# Designing a nanobody against a Shimia DUF2218 protein

The target is a DUF2218 domain-containing protein from unclassified Shimia, possibly one domain of it.

Target sequence: MTSLSQTTILSPKARGYVTQLTQHFGHKIRVEHVESESECTAVFHFSAGTAHVRADEKSLTLSARAATVGQLRQVEDIIGAHLERFAFREDLRVVWSEENSIE

Starting nanobody, numbered sequentially: QVQLQESGGGLVQAGGSLRLSCAASGNIYNIYNMGWYRQAPGKERELVASIDSLGDADYADSVKGRFTISRDNAKNTVYLQMNSLKPEDTAVYYCAAEAPSPFNEDYAYFRVEQYWGQGTQVTVSS

Folding the sequences together gives this model.
């Protein structure tokens, strides 16, 4: 029923990227954002589906969920492309589990 | 949709200092990178320094150790502190900002919008 994909990225700036994504999307869609001492999380409610983002001091986990594979790719593309742009100084590339299963 | 206003240029003696300011207004929530470029007569515009929203900065080799870029997120203002100025630093200095294109949640890609100030003259006399 629900299509899911996930990726985890190592970065010392992981928490900062959650903040940038939340600031960018929070004026356009519903975003739930929670901060704690050990981690921060955000949920992005796109029309195609949801993106869940979790960061601690060294890693960033992105999860995309949608009703169909086509909608899943839309969520992946929106959240992933924005992360790659905000993370330009690290030259990050987001590779989802469905597209690269080697790791 | 983003407007940039530079200030702080002028004439200064070699070895002196100046501080440039650039204030951003308009749709500023998306700016992820701001910086300074300069263009001397007859030369191409070149990057001087840039800073992202996380505070990480880059510098051209020719200014490293002499110039410092900083950002005040509360005022949406970026500063360039220029110390130990040389005649070679004489140029028009332009503020620039980069932001993602207007958001459309159904859209599978975006492009970068780049915004420029009008420029401020810095002249370093020997």
């Amino acid at each position: 029923m629900t299509s899911l994909s996930q990726t985890t990225i190592l970065s010392p700036k992981a928490r900062g990227y959650v903040t940038q994504l939340t600031q960018h999307f929070g004026h356009k869609i519903r975003v739930e954002h929670v901060e704690s001492e050990s981690e921060c999380t955000a949920v992005f409610h796109f029309s195609a589906g949801t993106a869940h983002v979790r960061a601690d001091e060294k890693s960033l986990t992105l999860s995309a969920r949608a009703a169909t594979v086509g909608q899943l790719r839309q969520v992946e593309d929106i959240i992933g492309a924005h992360l790659e742009r905000f993370a330009f100084r690290e030259d990050l590339r987001v590779v989802w589990s469905e597209e690269n299963s080697i790791e | 949709q983003v407007q940039l206003q530079e200030s702080g240029g002028g004439l200064v003696q070699a070895g002196g200092s100046l501080r440039l300011s650039c204030a951003a207004s308009g749709n500023i929530y998306n700016i992820y990178n701001m910086g300074w470029y300069r263009q001397a007569p007859g030369k191409e515009r070149e990057l001087v320094a840039s800073i992202d929203s996380l505070g990480d900065a880059d510098y051209a080799d020719s200014v490293k150790g002499r110039f410092t870029i900083s950002r005040d997120n509360a005022k949406n203002t970026v500063y360039l502190q220029m110390n130990s100025l040389k005649p070679e630093d004489t140029a028009v200095y332009y503020c620039a900002a980069e932001a993602p294109s207007p958001f459309n949640e159904d859209y599978a890609y975006f492009r970068v919008e780049q915004y420029w100030g009008q420029g401020t003259q810095v002249t370093v006399s020997s």

All structures and outcomes here are computed rather than measured, and real binding may differ.

## Trial 1: Y32E/V112I

Would Y32E/V112I be a stronger or a weaker candidate?

Prediction: Far weaker, it seems. In the parent, CDR1's Tyr32 lies against target Arg85, Phe86 and Phe88, and CDR3's Val112 also meets Arg85. The variant cannot be placed reliably. Trading an aromatic ring for a charge beside two phenylalanines is the likelier culprit, though neither substitution is tested alone.

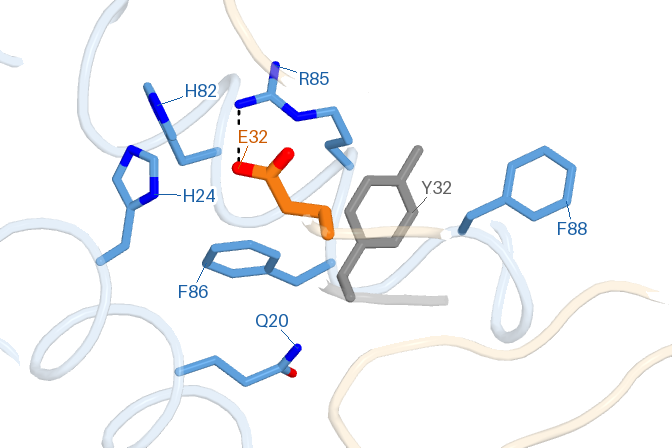
Y32E near Arg85, Phe86 and Phe88, with the old side chain gray, the new one orange and target residues blue. In every panel, a dashed line is a polar contact in that particular model; a bond that most other predictions lack is treated as absent in the text.

## Trial 2: Y32K/L54N

Would dropping Y32K/L54N mean missing a better binder?

Prediction: No, binding declines sharply, and no dependable complex emerges. Besides Tyr32, this removes CDR2's Leu54, which rests on target Lys13, Gly16, Tyr17 and Gln20. Both replacements are polar, so either may cost nonpolar contact.

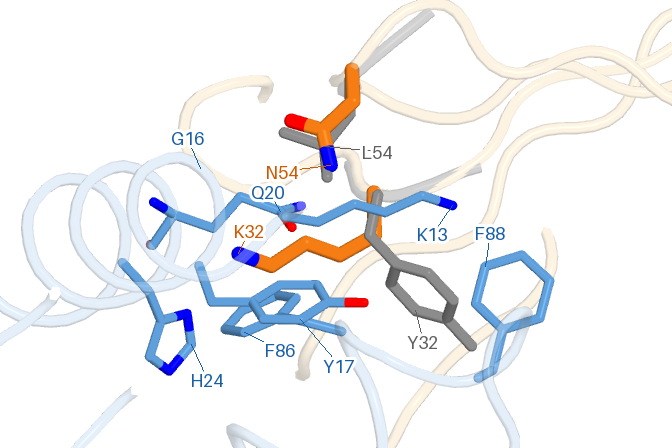
Y32K/L54N laid onto the parent's pose, near target Tyr17, Phe86 and Phe88.

## Trial 3: S53G/S101E

Is S53G/S101E likely to make the binder stickier?

Prediction: Yes, likely stickier. In CDR2, Gly53 gives up serine's hydrogen bond to target Gln20 and only grazes it. In CDR3, Glu101 brushes target His24, where serine had no steady partner. These contacts do not explain the gain. The variant becomes the parent.

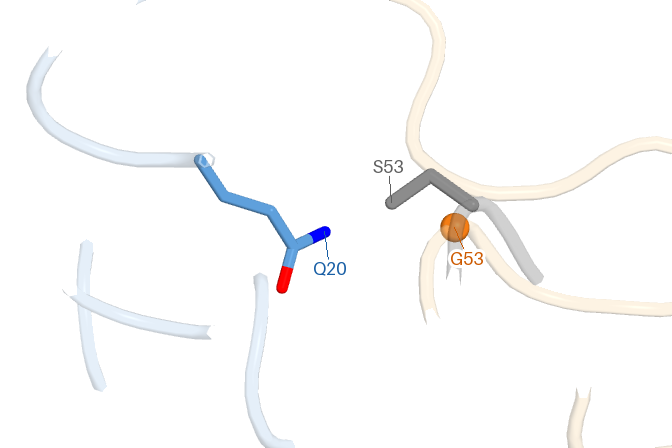
S53G beside target Gln20.

## Trial 4: N30Y/S50R

How does binding shift, if at all, with N30Y/S50R?

Prediction: It shifts far downward. The parent's Asn30 (CDR1) hydrogen-bonds to target His24, and Ser50 (CDR2) to target Arg89. The variant's position is uncertain. Tyrosine may be too bulky, or the new arginine may repel Arg89.

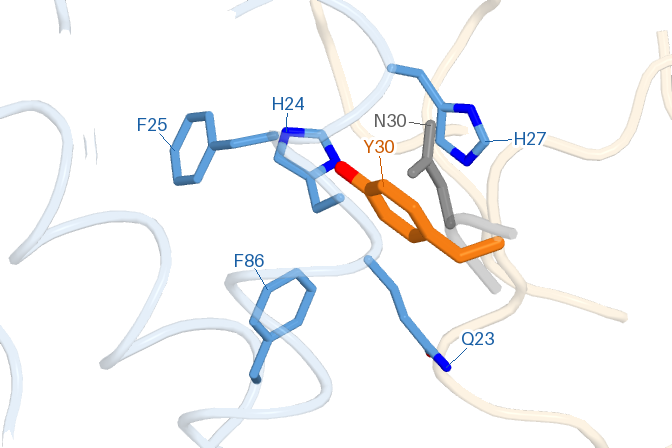
N30Y laid onto the parent's pose, near target His24 and His27.

## Trial 5: N33R

Does N33R make a stronger or a weaker candidate?

Prediction: Much weaker, it seems. CDR1's Asn33 sits against target Phe88, and arginine alone is enough to leave the docking unresolved. A long, positive side chain probably fits poorly so near target Arg89.

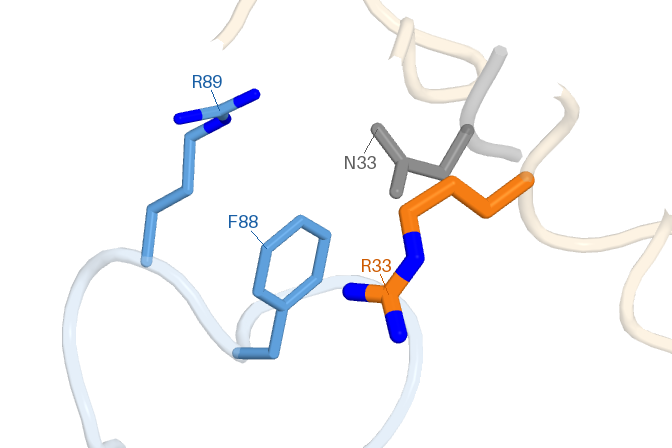
N33R beside target Phe88 and Arg89.

## Trial 6: Y32N

If we set Y32N aside, do we miss a better binder?

Prediction: No, binding falls steeply, with no trustworthy binding mode. This isolates Tyr32 and its contacts with target Arg85, Phe86 and Phe88. Asparagine is neutral, so unwanted charge cannot be the whole story at this position. The missing ring probably matters.

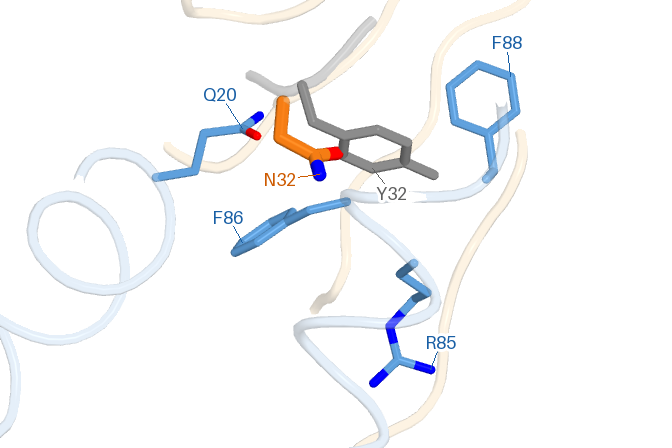
Y32N facing target Arg85, Phe86 and Phe88.

## Trial 7: Y32F/F103I

Should Y32F/F103I make the binder stickier?

Prediction: No, likely about unchanged. Phe32 keeps tyrosine's three partners, suggesting that the hydroxyl is dispensable. In CDR3, Ile103 loses phenylalanine's hold on target Phe25, Lys28, Ile29, Phe46 and Ile78. The binder's Tyr107 picks up Phe25 and Lys28, perhaps compensating. The parent stays.

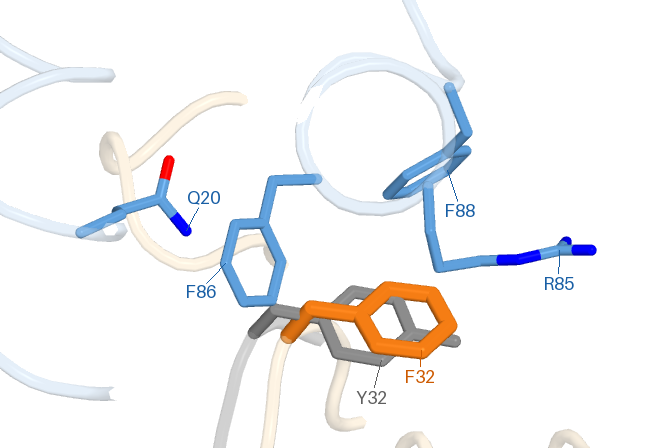
Y32F facing target Arg85, Phe86 and Phe88.

## Trial 8: A108I

Which way, if any, does A108I move binding?

Prediction: Upward. CDR3's Ala108 scarcely reaches target Ile78, whereas isoleucine settles against both Ile78 and Gln74. The larger nonpolar side chain plausibly fills spare room along this helix. Other contacts rearrange too: the binder's Phe103 leaves target Phe25, Lys28 and Ile29, while its Tyr107 gains Phe25. Ile108 is carried forward.

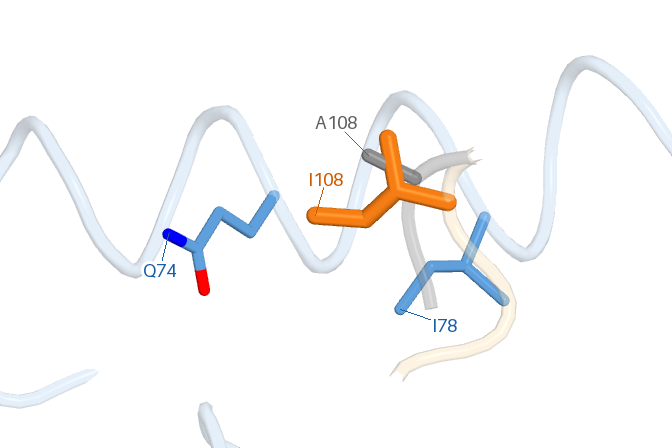
A108I beside target Gln74 and Ile78.

## Trial 9: P100L/F110P

Would P100L/F110P be a stronger or a weaker candidate?

Prediction: Stronger, it seems. In CDR3, Leu100 keeps proline's contacts with target His24 and Phe86 and exchanges His82 for Arg85. Pro110 retains phenylalanine's contacts with target Ala81 and His82 but loses Arg85. Elsewhere, the binder's Phe103 gains target His24 and Phe25. Moving the proline may shape the loop better, but the credit belongs to the pair, and both are kept.

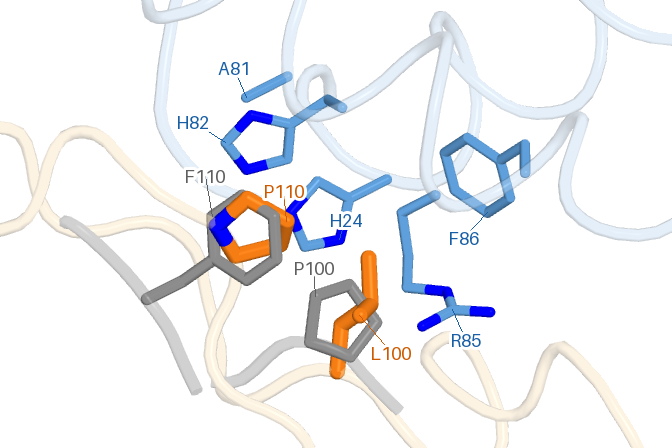
P100L/F110P against target His24, Ala81, His82, Arg85 and Phe86.

## Trial 10: N30S/G53A/V112P

Would discarding N30S/G53A/V112P cost us a better binder?

Prediction: Yes, it binds better. Ser30 preserves the hydrogen bond to target His24. Ala53 rests on target Gln20 and Pro112 on target Arg85, turning two glancing contacts into firmer ones. Alanine and proline also restrict backbone motion, which may help. The individual contributions are unknown, and all three join the parent.

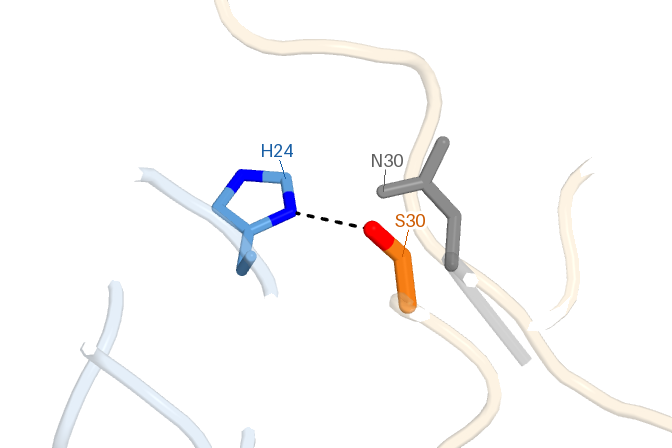
N30S beside target His24.

## Trial 11: L54R/D56S

Is L54R/D56S likely to give a stickier binder?

Prediction: No, likely far less sticky, with no credible docking. The parent's Leu54 covers target Lys13, Gly16 and Tyr17, while Asp56 forms a salt bridge with Lys13 and a backbone hydrogen bond to target Arg89. Removing an acid and adding a base probably makes CDR2 a poor match for this positive surface.

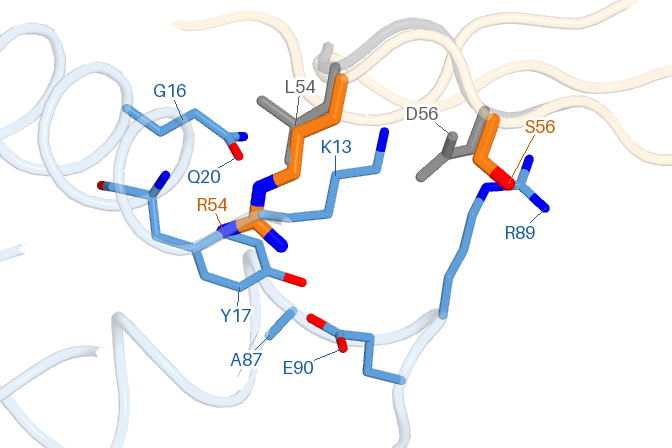
L54R/D56S laid onto the parent's pose, near target Lys13, Tyr17 and Arg89.

## Trial 12: S50N/A57F

What happens to binding with S50N/A57F?

Prediction: It hardly shifts. Asn50 hydrogen-bonds to target Arg89 as serine does, and CDR2's Phe57, like alanine, only skims that residue. The extra bulk apparently finds nothing new to hold, and the parent stays.

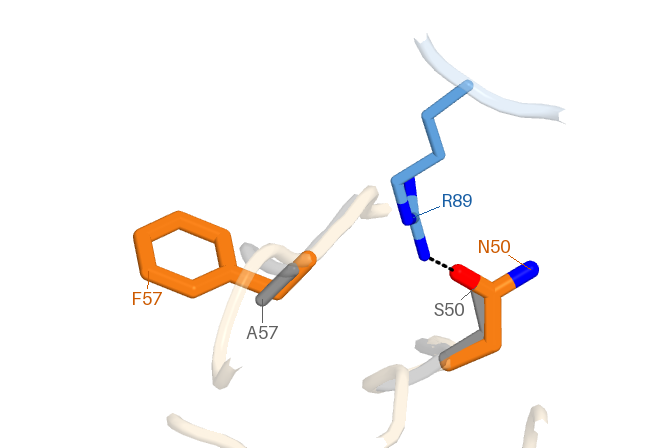
S50N/A57F beside target Arg89.

## Trial 13: L100F/I108A

Is L100F/I108A a stronger or a weaker candidate?

Prediction: Far weaker, it seems. Phe100 adds target His82 to leucine's partners, but Ala108 loses target Gln74, and the binder's Pro110 loses target Arg85. Undoing trial 8's substitution probably contributes, and the larger ring may also crowd the loop.

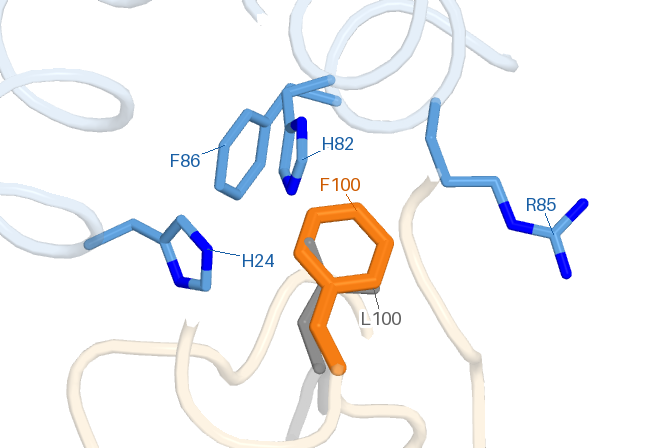
L100F among target His24, His82, Arg85 and Phe86.

## Trial 14: I51F/D52S

Would leaving out I51F/D52S mean overlooking a better binder?

Prediction: No, binding drops heavily, and the arrangement of the complex is uncertain. In the parent's CDR2, Ile51 hardly meets target Arg89, but Asp52 forms a salt bridge with it and lies against target Phe88. Serine cannot supply that charge, a plausible cause, although Phe51 could also distort the loop.

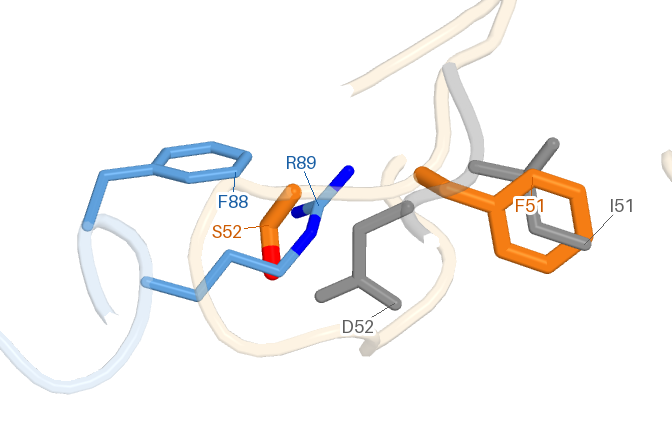
I51F/D52S laid onto the parent's pose, near target Phe88 and Arg89.

## Trial 15: E101T/P110S

Can we expect E101T/P110S to be stickier?

Prediction: No, likely much less sticky, with no convincing placement. The parent's Glu101 only brushes target His24, whereas Pro110 now sits against target Ala81, His82 and Arg85. Serine may forfeit that fit and loosen CDR3, but losing glutamate's charge could matter too.

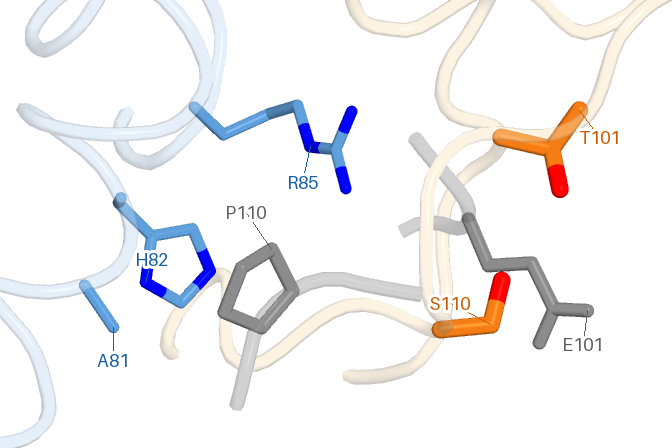
E101T/P110S laid onto the parent's pose, near target Ala81, His82 and Arg85.

## Trial 16: Y29E/S50G

Does binding shift with Y29E/S50G?

Prediction: It shifts sharply downward. CDR1's Tyr29 lies against target Gln23 and His27, and Ser50 hydrogen-bonds to target Arg89. The variant removes both the ring and the hydroxyl and cannot be positioned with confidence. Either loss could be responsible.

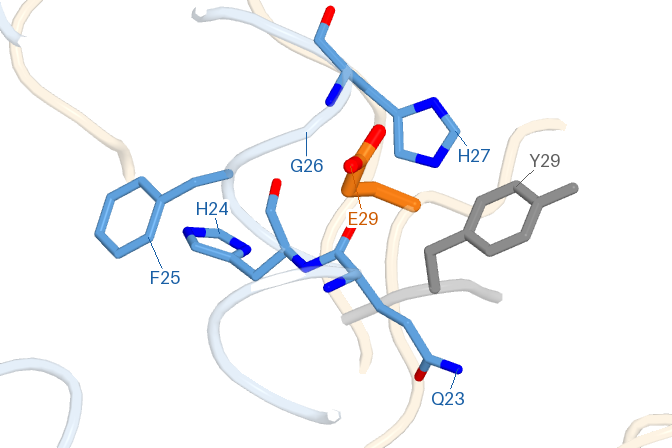
Y29E laid onto the parent's pose, near target Gln23 and His27.

## What the predictions favor

The best design comes from trial 10 and carries N30S/S53A/P100L/S101E/A108I/F110P/V112P. It is predicted to bind far better than the start, with a confidently modelled interface.

Final sequence: QVQLQESGGGLVQAGGSLRLSCAASGNIYSIYNMGWYRQAPGKERELVASIDALGDADYADSVKGRFTISRDNAKNTVYLQMNSLKPEDTAVYYCAAEALEPFNEDYIYPRPEQYWGQGTQVTVSS

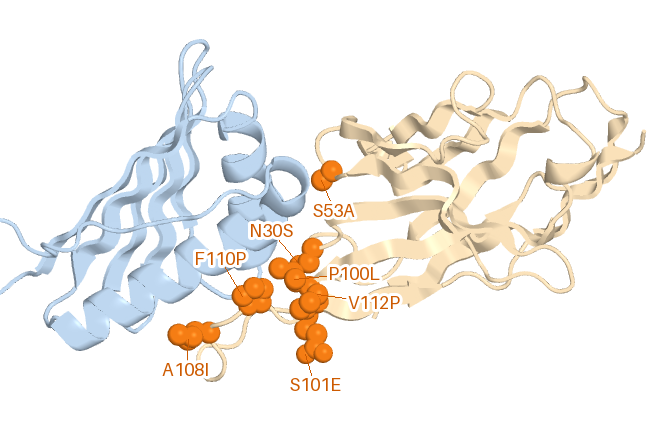
The final complex, with the target pale blue, the binder pale orange and side chains that differ from the start as orange spheres.

In CDR1, the predictions favor an aromatic ring at position 32 against target Arg85, Phe86 and Phe88, and a small hydrogen-bonding residue at 30 for target His24. In CDR2, they favor Asp52 and Asp56 opposite target Arg89 and Lys13, serine or asparagine at 50, and nonpolar Ala53 and Leu54 along the target helix. Most of this evidence comes from combined substitutions.

In CDR3, the clearest predicted gain is Ile108 against target Gln74 and Ile78. Leu100, Pro110 and Pro112 cover the target surface around His82, Arg85 and Phe86. Phe103 reaches the patch around target Phe25 and Phe46, though it may be replaceable, while Glu105 and Tyr109 hydrogen-bond to target Ser47 and Asp77.

The predictions argue against polar replacements for the ring at 32, against removing the CDR2 acids, and against adding positive charge near target Lys13 and Arg89.